# Side-chain swaps in an antibody Fv against a Bacillales phage protein

The target is a phage protein from Bacillales, possibly a single domain of it: MKTEFTYKLSPEAKWAHDVKGNAAPVYVKIALNVTEEYATTKYGIAHNILIPFVAEQTLTDESHIQPISLEEYIAETNNE

The starting Fv, with heavy (HC) and light (LC) chains each numbered sequentially: VH: DVQLVESGGGLVQPGGSRKLSCAASGFTFSSYGMHWVRQAPEKGLEWVAYISSDGSEKYYADTVKGRFTISRDNPKNTLFLQMTSLRSEDTAMYYCARDKYGYKSRSNILDVWGAGTTVTVSS VL: DIQLTQSPASLAVSLGQRVTISCRASESVSLEGFGLLQWYQQKPGQPPKLLIYAGSKLESGVPARFSGSGSGTDFSLNIHPVEEDDIAMYFCQQAFDEQTTFGGGTKLEIK

Backbone model:
């Protein structure tokens, strides 16, 4: 099943800026095929250990990548 | 500058108890999950216990479950391992170790280790 | 528990040679090819030190002559060129399961 892992790239990564020119956070989502059992029992382990892969894909230092909840991701990205 | 220092080891009789401490410095201790790992000469490395950054989740190896309790005092930057009903098999060097990404869930990547403290269970 | 079998148990090589240390898991420790496996170095009298995490990622401060590869059940640590400072025990560790486990270790000596 597709399981979604969501992350916040801190403003210190400087990928985005607000209308005043201040650094702003960026929100990223990864979807992986995992078993339902793994998704329900080991989501948290995967959420953290995937940080280096998010770093590679976004060209961002791992120190600027924070795992966040799907609820926070949706709230910050205004998914319709 | 990131440092972990274990203490509280020593000689203990079978059936005895001992509490190990791990003093952390150089990082925001309350943001990181922590582990205990032990090493006996004949058995190599064995994971013992994990505690989440806020102390709300604790997990134990099956070999110590019911006998050992992991805890932390975040204001004092200290991790503990309370050991009871000690057996000769518990003789080992005990390390504390930091989980690399200490947010809400553990990664099991142990990026910082202490020098260890030895527990010897002998009559 | 997931058992990790390392091979060889020990080896001795000449300076400058290539070393490959194997770690085999009793079941897959990967998520879609992302290996959840670490490598640690332990020099005599010292605690373990993280070398490689997440299968192939080099920990900060670790020389580039160390590399990790593999997925599923089969993983390797490669050292090239071997230097005198590399005399140590090497352990793999899987992070896939809550009961995280270590391999039995591989001793590297310089002949």
């Amino acid at each position: 099943m597709k399981t979604e892992f969501t992350y916040k790239l801190s403003p210190e990564a400087k990928w985005a800026h607000d209308v005043k020119g201040n650094a702003a956070p960026v929100y990223v989502k990864i979807a992986l095929n995992v078993t339902e059992e793994y998704a329900t029992t080991k989501y948290g382990i995967a959420h953290n250990i995937l940080i280096p892969f998010v770093a590679e894909q976004t060209l961002t230092d791992e120190s600027h990548i924070q795992p966040i909840s799907l609820e926070e991701y949706i709230a910050e990205t205004n998914n319709e | 500058d990131v440092q972990l220092v274990e203490s509280g080891g020593g000689l203990v009789q079978p059936g005895g108890s001992r509490k190990l401490s791990c003093a952390a410095s150089g990082f925001t201790f309350s943001s990181y999950g922590m582990h205990w790992v032990r090493q006996a000469p004949e058995k190599g490395l064995e994971w013992v216990a994990y505690i989440s950054s806020d102390g709300s989740e604790k997990y134990y190896a099956d070999t110590v479950k019911g006998r050992f309790t992991i805890s932390r005092d975040n204001p004092k930057n200290t991790l503990f391992l309370q050991m009871t009903s000690l057996r000769s098999e518990d003789t080992a060097m005990y390390y504390c170790a930091r989980d690399k990404y200490g947010y809400k869930s553990r990664s099991n990547i142990l990026d910082v280790w202490g020098a260890g403290t030895t527990v010897t269970v002998s009559s | 528990d997931i058992q990790l079998t390392q091979s060889p148990a020990s080896l001795a090589v000449s300076l400058g040679q290539r070393v490959t240390i194997s770690c085999r898991a009793s079941e897959s420790v990967s998520l879609e090819g992302f290996g959840l496996l670490q490598w640690y170095q332990q020099k005599p009298g010292q605690p373990p030190k993280l070398l490689i995490y997440a299968g192939s990622k080099l920990e900060s401060g670790v020389p580039a002559r160390f590399s990790g590869s593999g997925s599923g059940t089969d993983f390797s640590l490669n050292i090239h060129p071997v230097e005198e400072d590399d005399i140590a025990m090497y352990f793999c560790q899987q992070a896939f399961d809550e009961q995280t486990t270590f391999g039995g270790g591989t001793k590297l000596e310089i002949k």

All structures and binding outcomes described here come from computer prediction, and none has been measured.

## The light-chain surface and neighbouring CDR-H3

Q: Round 1 combines HC S107G in CDR-H3 with LC L31Y in CDR-L1. What happens?

A: Computed binding goes down, and both swaps are dropped. LC L31 sits against target V34, Y38 and A46, while HC S107 only grazes target I45, N48 and I49. The variant cannot be placed reliably on the target, so its contacts are unknown. Tyrosine may be too large for the leucine's niche, or glycine may loosen the HC loop.

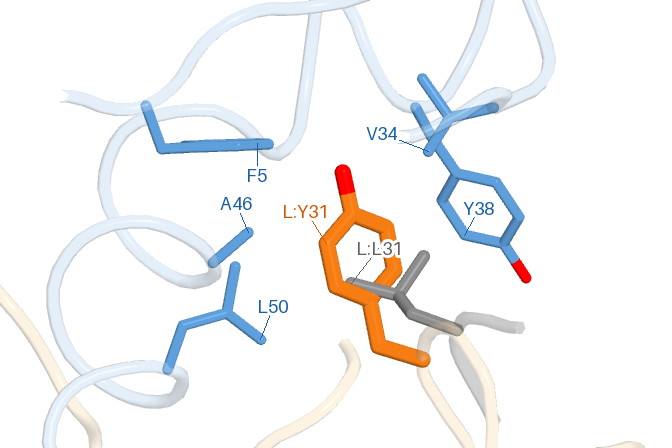
LC L31Y near target V34, Y38 and A46, with the old side chain in gray, the new one in orange and target residues in blue. Dashes in these pictures mark polar contacts in a single prediction; only those that persist from model to model count as bonds in the text.

Q: Round 2 tries LC K57P in CDR-L2. How does it compare with the start?

A: It scores about level, and lysine stays. LC K57 rests on target P52 and F53 and forms a salt bridge with target E56. Proline keeps only a faint touch on target P52, and HC Y101 loses its contact with that residue. Since these losses cost little, the salt bridge probably contributes little, as is common for charge pairs exposed to water.

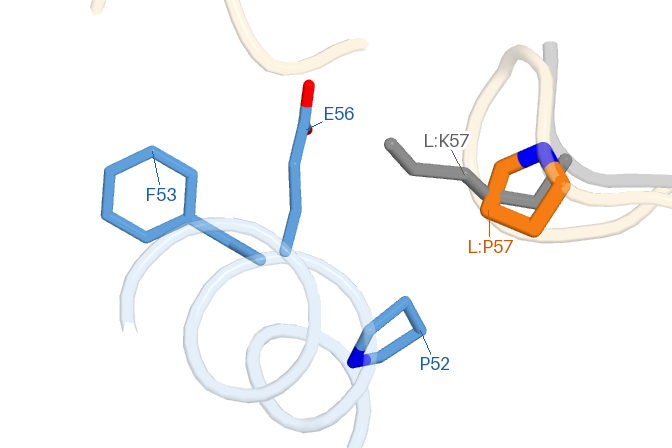
LC K57P beside target P52, F53 and E56.

Q: What comes of round 3, which pairs LC Y53L in the framework with LC F96Y in CDR-L3?

A: The predicted effect is neutral, and neither swap is kept. Leucine at LC 53 still meets target P52 but gives up the tyrosine's packing and hydrogen bond with target E62. LC Y96 lies against target Y38 as phenylalanine does and keeps the backbone hydrogen bond to it, so the added hydroxyl brings no new partner.

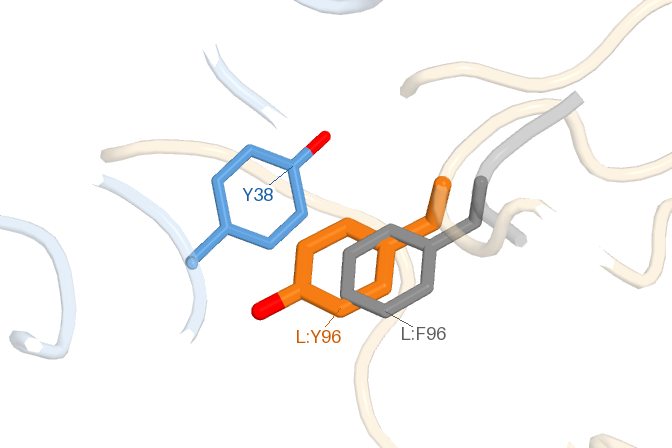
LC F96Y next to target Y38.

Q: Round 4 makes LC E32W in CDR-L1 together with LC Y53F. What is the predicted effect?

A: It is negative, so the starting design stands. LC E32 touches target L32 and N33 and hydrogen-bonds to both the backbone and side chain of N33. No dependable structure emerges for the variant, but tryptophan cannot accept hydrogen bonds as glutamate does, and phenylalanine has no hydroxyl for target E62. Round 3 tolerates losing the E62 bond, which makes LC E32W the likelier cause.

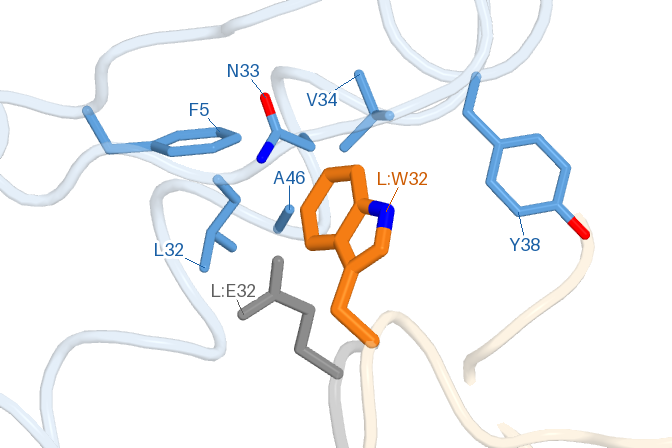
LC E32W among target residues including L32, N33 and V34.

Q: In round 5 the only swap is LC K57F. How does it fare?

A: Computed binding goes up, and this becomes the best design so far. Phenylalanine gives up the salt bridge but lies against target P52, F53 and E56, and HC Y101 gains packing with target E62. This stretch of helix presents proline and phenylalanine rings, which plausibly suit a flat, nonpolar partner better than a flexible lysine. The proline of round 2 seems too short to cover them.

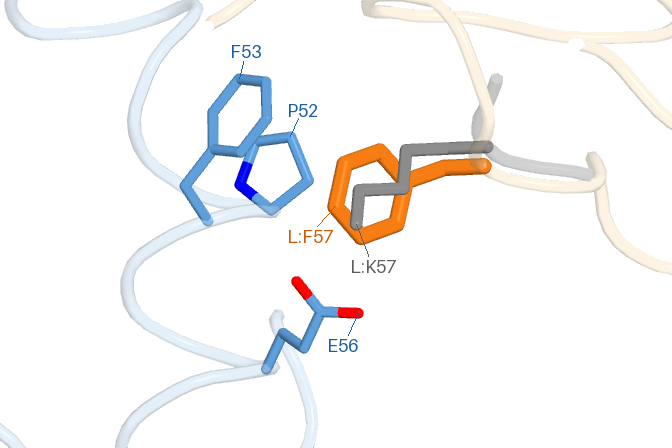
LC K57F with target P52, F53 and E56.

Q: With LC F57 in place, round 6 adds HC S107P and LC L31Y. What follows?

A: The variant scores far below the best design so far and is discarded. Its position on the target is uncertain, so nothing shows what replaces the contacts of LC L31 with target V34 and Y38. Both rounds containing LC L31Y lose ground, which casts suspicion on the tyrosine. Both also change HC S107, however, and proline there could distort CDR-H3.

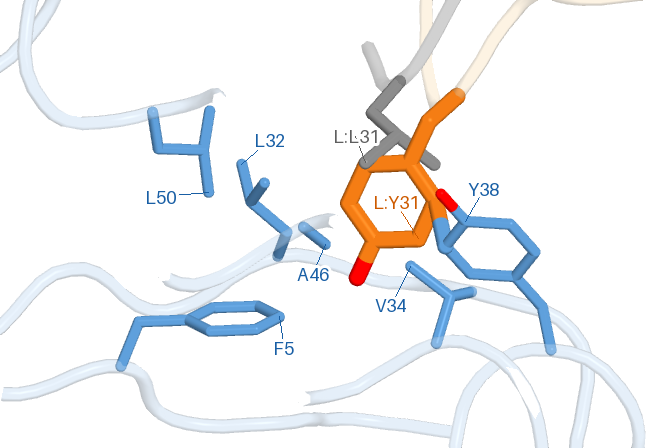
LC L31Y amid target residues including L32, V34, Y38 and A46.

## Loops along the target's helical face

Q: Round 7 introduces LC G35R in CDR-L1. What does the long side chain do?

A: The design is expected to be a weaker binder, and glycine is retained. Either residue only brushes target F53, so the contacts do not explain the drop. The loop may need a backbone shape that glycine adopts more easily.

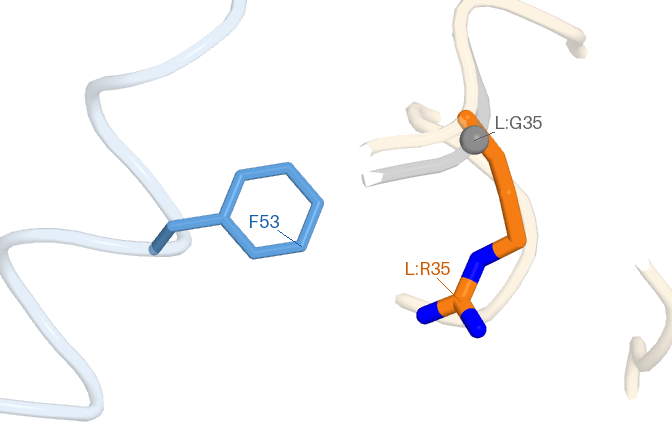
LC G35R near target F53.

Q: How does computed binding respond to LC E98Y, in CDR-L3, in round 8?

A: It hardly moves, and glutamate stays. LC E98 leans on target K42, whereas tyrosine reaches target I45. Elsewhere, HC Y103 loses contact with target I51. The new nonpolar contact may simply offset what is lost.

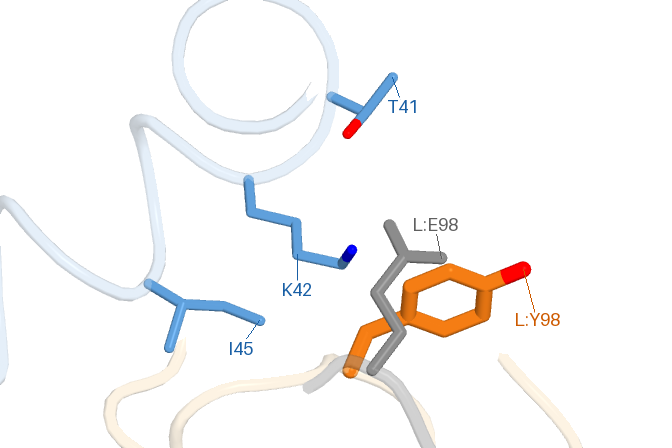
LC E98Y with target T41, K42 and I45.

Q: Round 9 tests LC L36Y in CDR-L1. Where does it score?

A: It scores below the best design so far and is dropped. Leucine meets target I49, while tyrosine spreads over target I45, A46 and I49 and hydrogen-bonds to target Y38. LC L31 also gains contact with target L32.

Other neighbours lose out. LC E32 gives up a hydrogen bond to target N33, LC F96 its backbone bond to target Y38, and LC D97 its packing against target K42. The tyrosine appears to make its own contacts at the expense of an existing network.

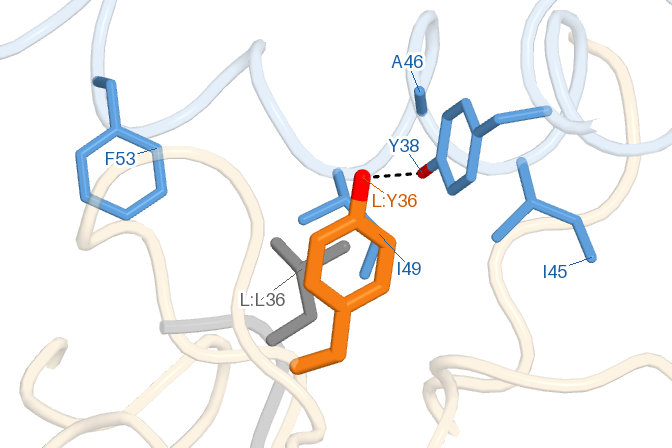
LC L36Y facing target Y38, I45, A46 and I49.

Q: Round 10 removes a CDR-H3 hydroxyl with HC S105A. What is the result?

A: Computed binding is essentially unchanged, and serine remains. Both residues sit against target G44 and hydrogen-bond to target N48 through the backbone. That bond needs no hydroxyl, which probably explains why either small residue serves.

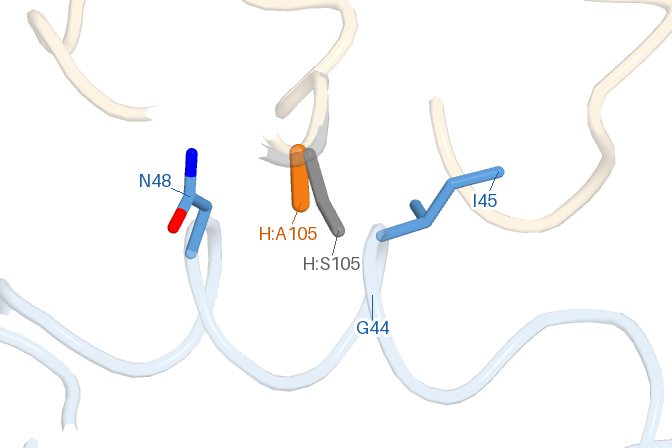
HC S105A beside target G44, I45 and N48.

Q: What is expected of LC F34I, in CDR-L1, in round 11?

A: The predicted effect is close to nil, and the swap is not adopted. Isoleucine covers target L32, L50 and F53 just as phenylalanine does, suggesting that this patch needs hydrophobic bulk without requiring a ring. HC Y101 loses packing with target P52, and LC D97 with target K42, at no evident net cost.

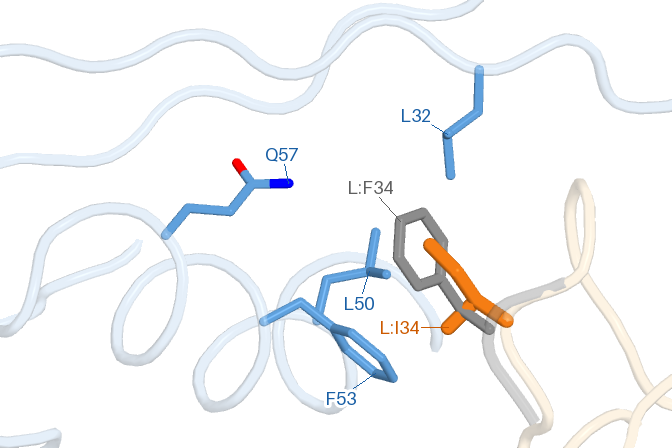
LC F34I with target L32, L50, F53 and Q57.

Q: Round 12 joins LC Q38F in CDR-L1 with LC F57D. How does the pair do?

A: Computed binding goes down sharply, and both swaps are rejected. The modelled complex is too uncertain to show new contacts. Aspartate removes the ring that covers target P52, F53 and E56, and its charge could repel E56. LC Q38 only skims target I49, but phenylalanine there might crowd nearby loops. Either swap could be responsible.

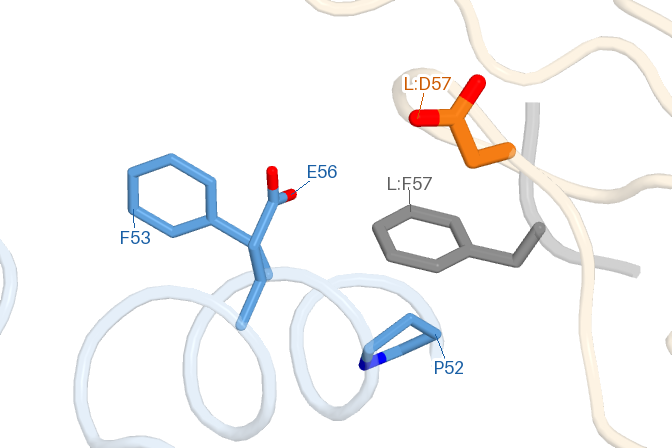
LC F57D near target P52, F53 and E56.

Q: Round 13 changes CDR-L1 with LC F34Y and LC L36F. What is the outcome?

A: The variant is expected to be a stronger binder, and both swaps carry forward. LC Y34 keeps the contacts with target L32, L50 and F53 and adds a hydrogen bond to target Q57. LC F36 reaches target A46 as well as I49, and LC L31 picks up target L32.

Unlike the tyrosine of round 9, LC F36 leaves the neighbouring hydrogen bonds intact, hinting that the hydroxyl is the problem in that round. Neither swap is tested alone, so the gain belongs to the pair.

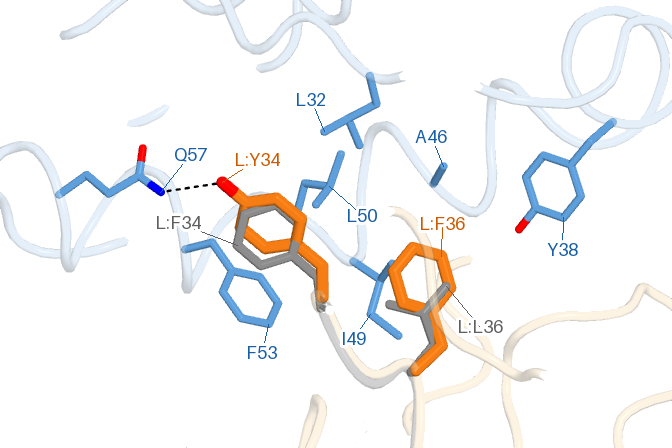
LC F34Y and LC L36F with target residues including L32, A46, I49, L50, F53 and Q57.

## The edge near target K42 and I45

Q: Round 14 tries HC R106Q in CDR-H3 with LC Q99P in CDR-L3. How does it compare?

A: It scores about even with the best design so far, and neither swap is kept. Glutamine preserves the arginine's contact with target I45 and adds a backbone hydrogen bond to target N48, while LC E98 also comes to touch I45. LC 99 has no lasting target contact as either residue. The additional contacts bring no clear predicted benefit.

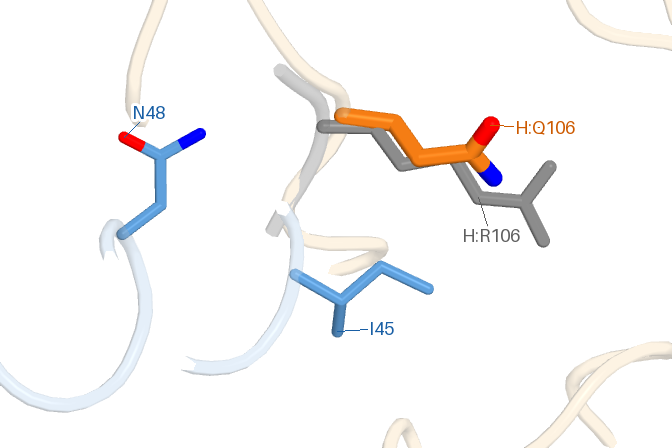
HC R106Q beside target I45 and N48.

Q: In round 15, HC R106Q comes with LC G33E in CDR-L1. What happens?

A: The predicted effect is positive, and both swaps join the best design so far. HC Q106 still rests on target I45, and LC 33 has no persistent target contact before or after. The salt bridge to target K42 passes from LC D97 to LC E98, which loses its packing on that lysine.

The contrast with round 14 points toward LC G33E, though neither swap is isolated. A more negative binder surface might suit target K42, but the contacts offer no clear explanation.

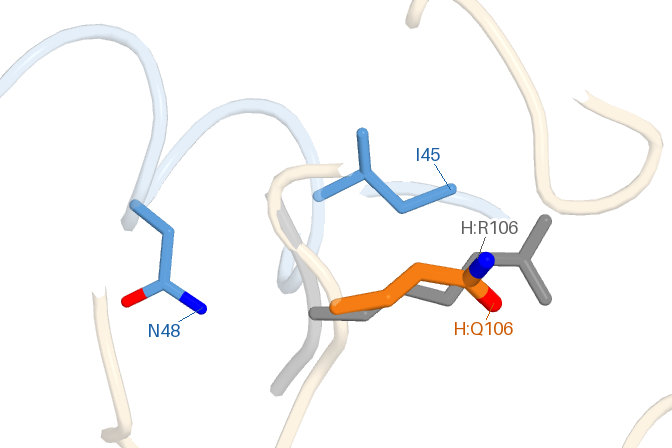
HC R106Q with target I45 and N48.

## The patch around target P52 and E62

Q: Round 16 alters CDR-L2 with LC A54L and LC F57S. Where does it land?

A: It scores far below the best design so far, and both swaps are dropped. LC A54 sits against target F53, and LC F57 covers target P52, F53 and E56. With no trustworthy structure of the variant, the reasons are inferred: leucine may not fit where alanine does, and serine is probably too small and polar to replace the ring.

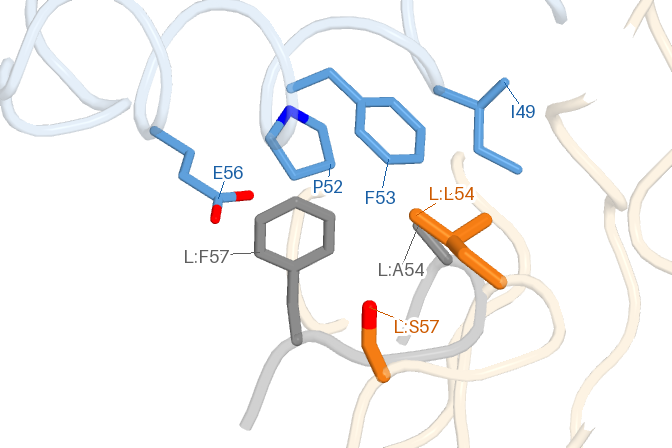
LC A54L and LC F57S near target I49, P52, F53 and E56.

Q: What do HC K100R and HC Y101K, both in CDR-H3, do in round 17?

A: Computed binding goes down, and the pair is rejected. HC Y101 lies across target N48, I51, P52 and E62 and hydrogen-bonds to E62, which HC K100 only just reaches. Neither new residue holds a steady contact, although both carry a charge opposite to that of target E62. Losing the tyrosine's broad footprint is the likelier cause, but the swaps are not tested separately.

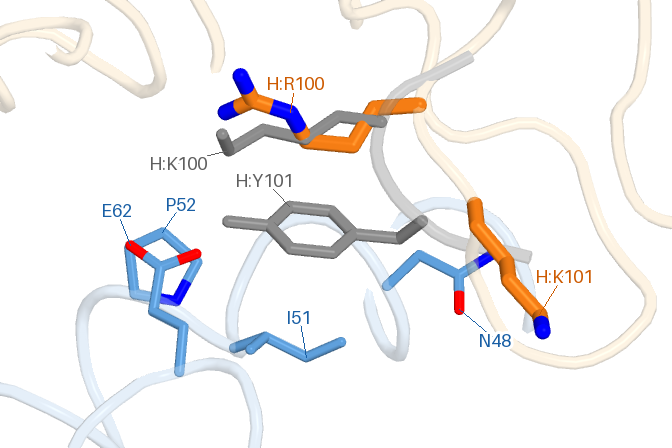
HC Y101K and HC K100R with target N48, I51, P52 and E62.

## The whole interface

The overall best is the round 15 design, carrying HC R106Q and LC G33E, F34Y, L36F and K57F. It is expected to be a much stronger binder than the start, and its interface is predicted with moderate confidence.

Its sequence: VH: DVQLVESGGGLVQPGGSRKLSCAASGFTFSSYGMHWVRQAPEKGLEWVAYISSDGSEKYYADTVKGRFTISRDNPKNTLFLQMTSLRSEDTAMYYCARDKYGYKSQSNILDVWGAGTTVTVSS VL: DIQLTQSPASLAVSLGQRVTISCRASESVSLEEYGFLQWYQQKPGQPPKLLIYAGSFLESGVPARFSGSGSGTDFSLNIHPVEEDDIAMYFCQQAFDEQTTFGGGTKLEIK

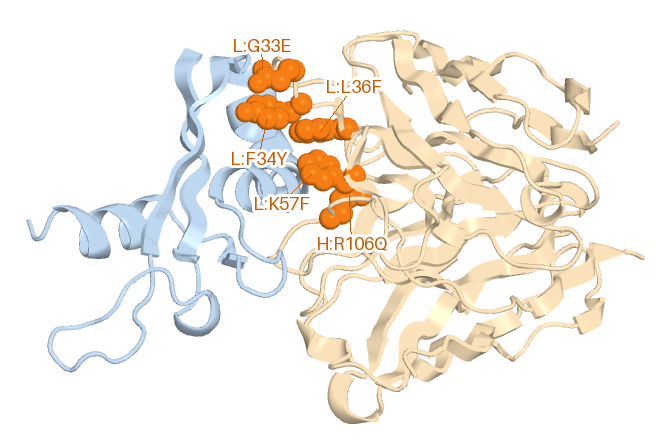
The final complex, with the target in pale blue, the binder in pale orange and side chains that differ from the start as orange spheres.

The predictions favor nonpolar cover along the target's helical face. The clearest case is phenylalanine at LC 57, over target P52 and F53. LC Y34 and LC F36 are favored as a pair, covering target L32, A46, I49, L50 and F53 and offering a hydroxyl to target Q57. HC Y101 appears to anchor the patch between target N48 and E62, and LC L31 the patch at target V34 and Y38.

Around this core, the predictions favor keeping polar partners: LC E32 for target N33, the LC 96 backbone for target Y38, and an acidic residue at LC 97 or 98 for target K42. Serine or alanine suits HC 105, against target G44.

They disfavor tyrosine at LC 36 and arginine at LC 35. Paired swaps warn, less conclusively, against added bulk at LC 31, 32, 38 and 54, small polar residues at LC 57, glycine or proline at HC 107, and lysine at HC 101. A larger side chain seems most promising where it extends nonpolar packing and leaves its neighbours' hydrogen bonds in place.